# Sequence changes in a nanobody against a DUF5071 protein

The target was a DUF5071 domain-containing protein from Paenibacillaceae, possibly a single domain of it. Its site spanned helices and loops, mixing nonpolar and charged side chains.

Target sequence: MSDLHTLLPRDKHDFERVNDLKNIDQLDLIKLIPELLEWLQDINWPIAIEISKLLLTVPQETIPYIRNVIAGEDDIWKEWCLRYFVMELPTELIQSLQEDIERIAYRPTKGEELEEVNITAQELLK

Starting nanobody (VHH): QVQLQESGGGLVQPGGSLRLSCAASGFTGRILFEYWVRQAPEKGLEWVSTINRKDGEIYYKDSVKGRFTVSRDNAKNTLYLQMNSLKPEDAAQYYCATVVLGRRIREYRGQGTQVTVSS

Numbering is sequential along each chain and follows no antibody scheme. All structures and binding outcomes here came from a model, not from measurement.

Initially, the binder's CDR1, CDR2 and framework covered target H13, F15, I43, N44 and P46, while CDR3 lay mainly along target W80, R83, Y84, M87 and E88. Each mutant was made from and compared with the parent sequence, the best design at that point.

## N52L, K54Y and R104L

Together, N52L, K54Y and R104L were predicted to be helpful. In CDR2, position 52 traded a hydrogen bond to target N44 for packing on P46, while the new tyrosine reached N44. In CDR3, position 104 gave up a salt bridge to target E88 and a hydrogen bond to the M87 backbone, and instead packed against M87. Added nonpolar contact may have outweighed these losses, though no single change could be credited. This mutant became the parent sequence.

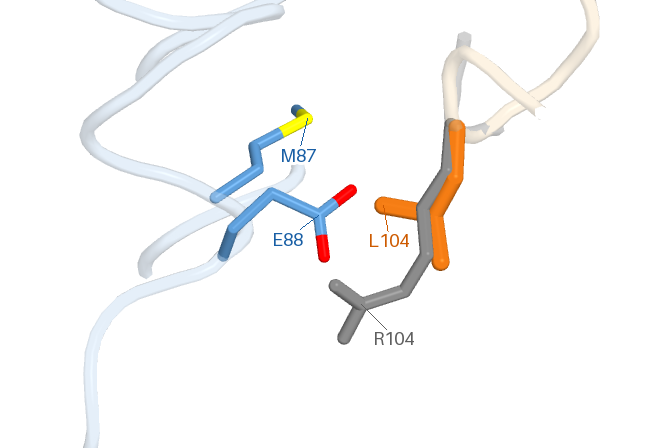
R104L beside target M87 and E88, with the old side chain gray, the new one orange and target residues blue. Throughout, dashed lines are the polar contacts of just the one model drawn; only those that persist from model to model count as bonds in the text.

## L101V, I105Y and E107S

The mutant carrying L101V, I105Y and E107S was predicted to be very harmful to binding. Binder L101 had rested on target W80 and R83, and binder I105 on R83 and Y84. Binder E107 had paired with target K53, close to the like-charged E50. The mutant could not be placed reliably, so disrupted CDR3 packing was only a possible cause.

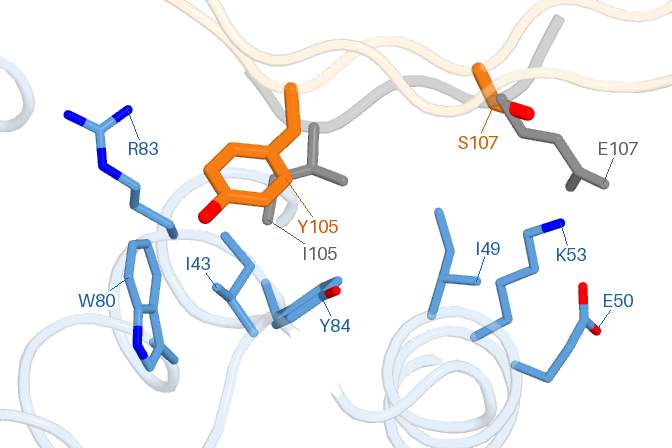
I105Y and E107S laid onto the parent's pose, near target E50, K53, R83 and Y84.

## Y54T and I105M

Combining Y54T with I105M was predicted to be strongly harmful. The changes removed the ring lying on target N44 and replaced the branched side chain on target R83 and Y84 with a longer, more flexible one. Either could have loosened the fit, but no dependable structure emerged.

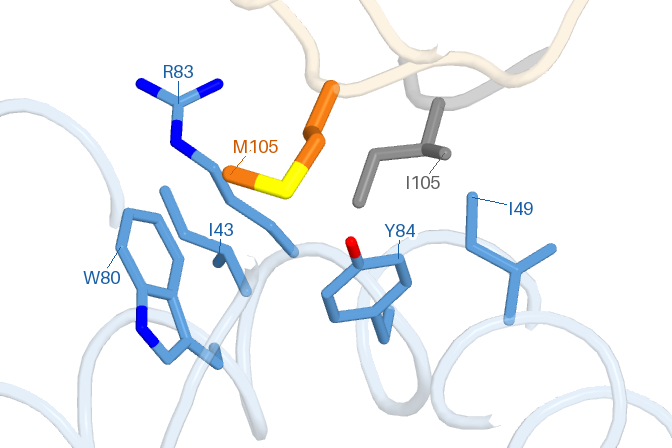
I105M among target I43, I49, W80, R83 and Y84.

## L52V, Y54I and Y59H

L52V, Y54I and Y59H were predicted to be harmful as a set. The parent's side chains had touched target P46, N44 and H13, respectively. Each replacement was smaller, which may have thinned CDR2 packing, although the mutant's placement was uncertain.

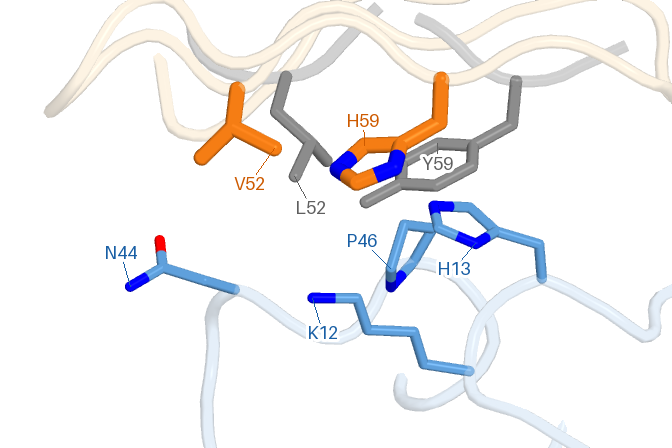
Y59H and L52V with target K12, H13, N44 and P46.

## I105V

On its own, I105V was predicted to be harmful. Valine retains isoleucine's branching but is one carbon shorter, so it probably reached target R83 and Y84 less well. The mutant gave no trustworthy pose, yet it isolated binder position 105 as sensitive to a very small change.

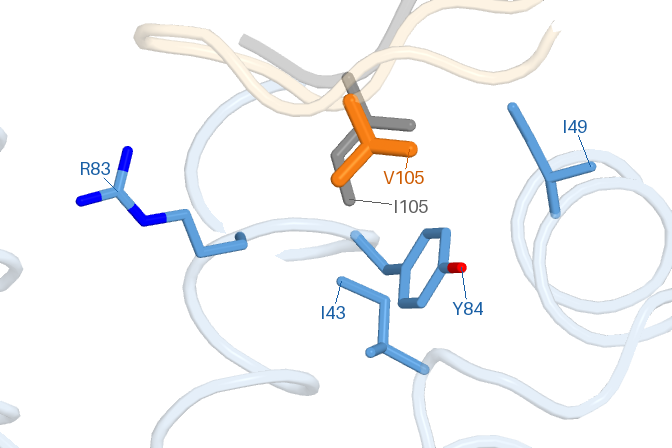
I105V with target I43, I49, R83 and Y84.

## L52K, L104V and E107L

The prediction for L52K, L104V and E107L was severely harmful. They put a charge where leucine had met target P46, shortened the side chain on target M87 and removed the acid paired with target K53. Without a credible complex, these possible costs could not be separated.

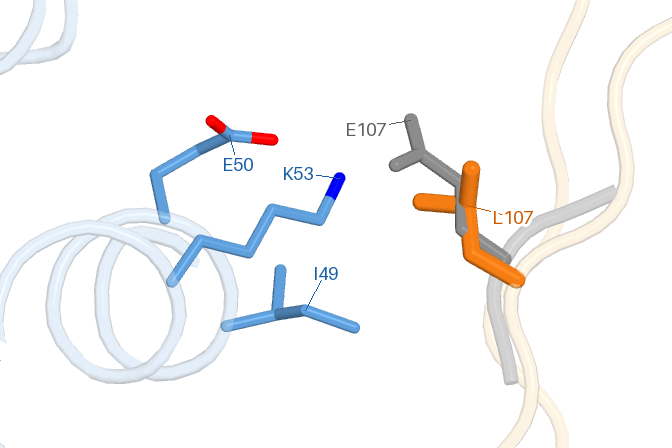
E107L laid onto the parent's pose, near target I49, E50 and K53.

## T50L

The single change T50L was predicted to be helpful. Threonine at this CDR2 position had touched target P46, whereas leucine also reached F15. A larger nonpolar side chain appeared to suit the surface formed by these proline and phenylalanine rings. T50L was carried forward.

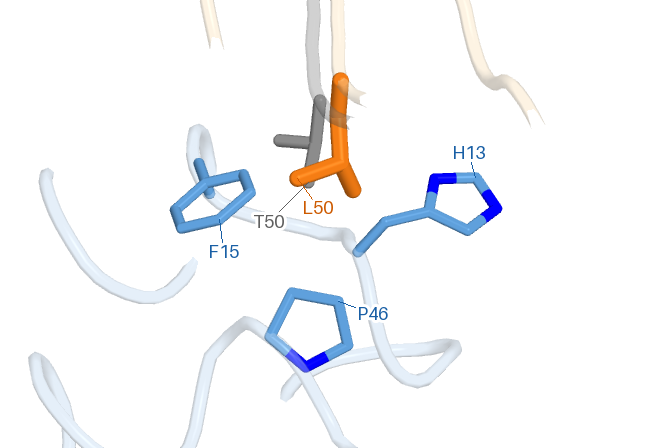
T50L beside target H13, F15 and P46.

## L32Y, I105V and R106Y

Introducing L32Y, I105V and R106Y was predicted to be highly harmful. Binder L32 and I105 had both contacted target I43, and binder R106 had formed a salt bridge with target E88. The new arrangement was unresolved. Since I105V alone had cost less in an earlier parent, the bulk at 32 or lost charge at 106 probably added to the damage.

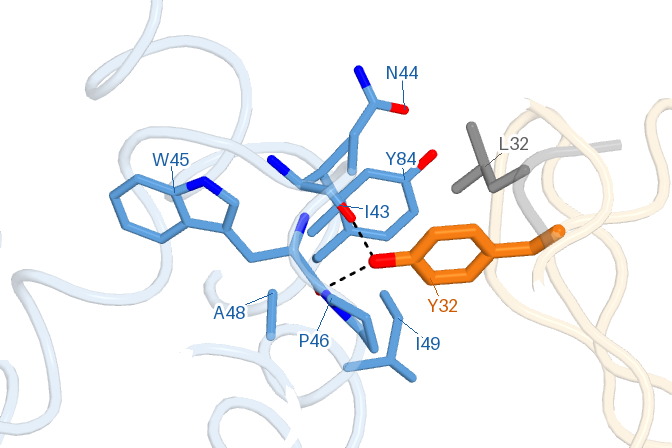
L32Y near target I43, N44, W45 and P46.

## R53Q and Y54K

R53Q with Y54K was predicted to be harmless, leaving the design about level. Binder position 53 had no steady target contact before or after, and lysine at 54 lay against target N44 as tyrosine had. That contact therefore did not seem to need an aromatic ring. The parent sequence was retained.

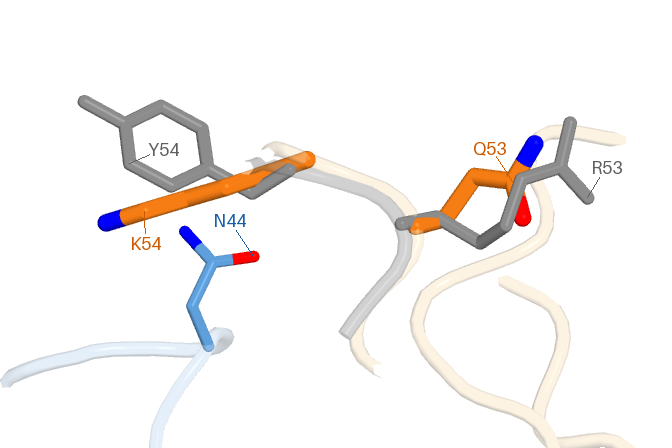
Y54K and R53Q with target N44.

## E34D, L50T and L52R

A very harmful effect was predicted for E34D, L50T and L52R. Binder position 34 still lacked a steady contact. Threonine at 50 left target F15 and P46 and hydrogen-bonded to H13, while arginine at 52 left target P46 for N44 and W45. The salt bridge from binder E107 to target K53 also disappeared. The new contacts apparently could not replace leucine packing around P46.

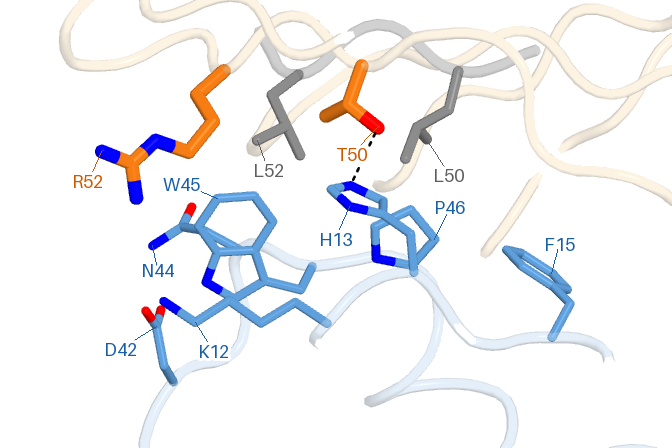
L50T and L52R near target H13, F15, N44, W45 and P46.

## R30Q, E57H and R103K

R30Q, E57H and R103K were jointly predicted to be very harmful. Binder R30 had no regular partner, but E57 and R103 had formed salt bridges with target K12 and E123, respectively. Histidine lacks the negative charge and lysine has less reach than arginine, so both pairs may have suffered. No reliable pose was available to confirm this.

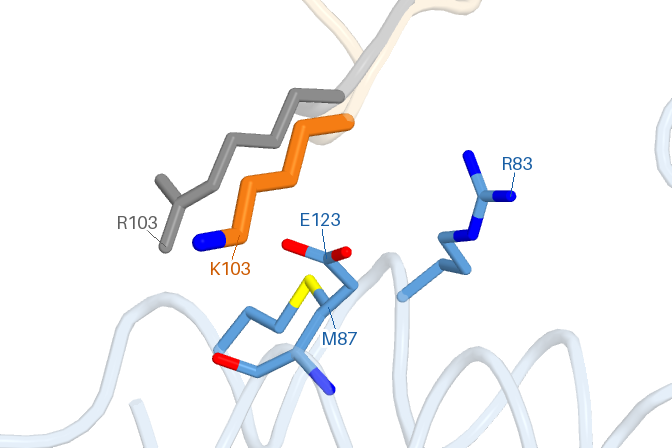
R103K laid onto the parent's pose, near target R83, M87 and E123.

## Y54K, L104R and I105V

The combination of Y54K, L104R and I105V was predicted to be harmful. Binder K54 still met target N44, and binder R104 touched target M87 while regaining its salt bridge to E88. Valine at 105, however, kept only target Y84, losing I43 and R83. Given its earlier result alone, I105V was the likeliest cause.

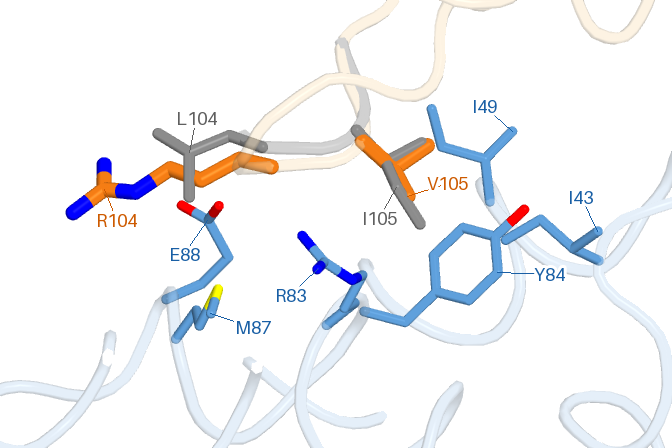
I105V and L104R with target I43, R83, Y84, M87 and E88.

## E34M, R53M and E107Q

E34M, R53M and E107Q were predicted to be helpful together. Binder positions 34 and 53 made no steady target contact in either form. Glutamate at 107 had paired with target K53 while sitting near the negative E50, whereas neutral glutamine hydrogen-bonded to both. Relief of repulsion was a plausible explanation, though E107Q was not tested alone. All three changes entered the parent sequence.

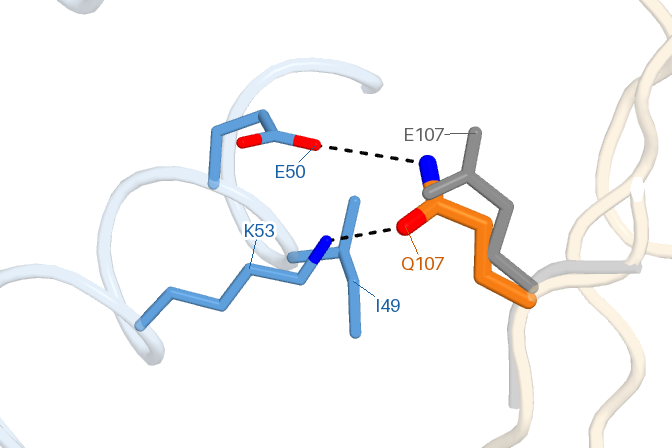
E107Q beside target I49, E50 and K53.

## I58T and G102E

A helpful effect was predicted for I58T with G102E. Neither residue at binder position 58 steadily engaged the target. Glycine at 102 had made a backbone hydrogen bond to target R83, which glutamate only grazed. The backbone of binder R103 took over that bond, and binder L101 gained target I43, while binder K61 lost a salt bridge to target E16. These shifts did not clearly explain the gain. Both changes were kept.

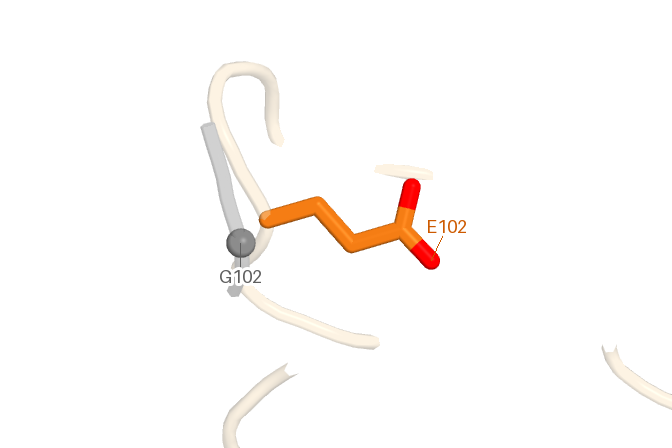
G102E, with no target residue near enough to be drawn.

## F33Y

F33Y alone was predicted to be harmful. The CDR1 ring stayed against target P46, and tyrosine added a hydrogen bond to that residue's backbone, so the contacts did not account for the result. Burying a hydroxyl may have cost more than the bond returned.

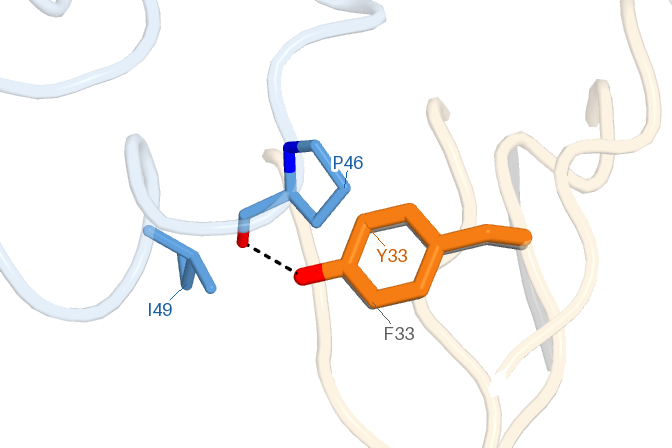
F33Y beside target P46 and I49.

## Y59K, L104F and R106E

Y59K, L104F and R106E were predicted to be severely harmful. Binder Y59 had packed against target K12 and H13 and hydrogen-bonded to K12, while binder L104 and R106 had met target M87 and E88. Lysine near K12 and glutamate near E88 could each have caused repulsion, but the mutant had no convincing pose.

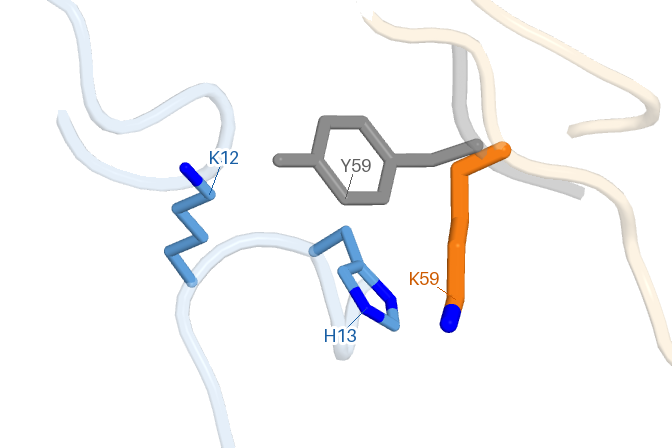
Y59K with target K12 and H13.

## The final design

The best design was the mutant that added I58T and G102E. It also carried E34M, T50L, N52L, R53M, K54Y, R104L and E107Q. It was predicted to be far better than the starting nanobody, and its interface was modelled with confidence.

Final sequence: QVQLQESGGGLVQPGGSLRLSCAASGFTGRILFMYWVRQAPEKGLEWVSLILMYDGETYYKDSVKGRFTVSRDNAKNTLYLQMNSLKPEDAAQYYCATVVLERLIRQYRGQGTQVTVSS

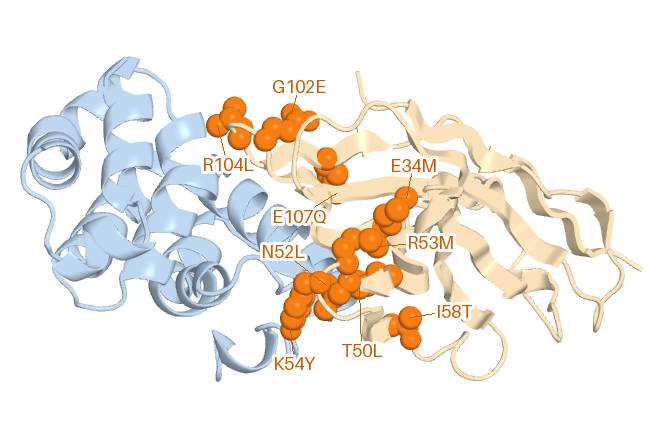
The final complex, with the target pale blue, the binder pale orange and side chains that differ from the start as orange spheres.

## What the target wanted from a binder

The predictions favored nonpolar cover over target F15 and P46, supplied by binder F33, W47, L50 and L52, with the clearest evidence for leucine at 50 and phenylalanine at 33. Alongside, binder L32 met target I43, and binder Y59 engaged target K12 and H13. Position 54 accepted either tyrosine or lysine against target N44.

In CDR3, the predictions favored isoleucine at 105, seated among target I43, I49, R83 and Y84. Evidence from grouped changes also supported leucines at 101 and 104 against target W80 and M87, arginine at 106 opposite target E88, and neutral glutamine at 107 between target E50 and K53. The backbone of binder R103 held target R83.

They argued against shortening I105 or adding a hydroxyl to F33. Less directly, they disfavored methionine or tyrosine at 105, positive side chains at 52, and like charges facing target K12, E50 or E88.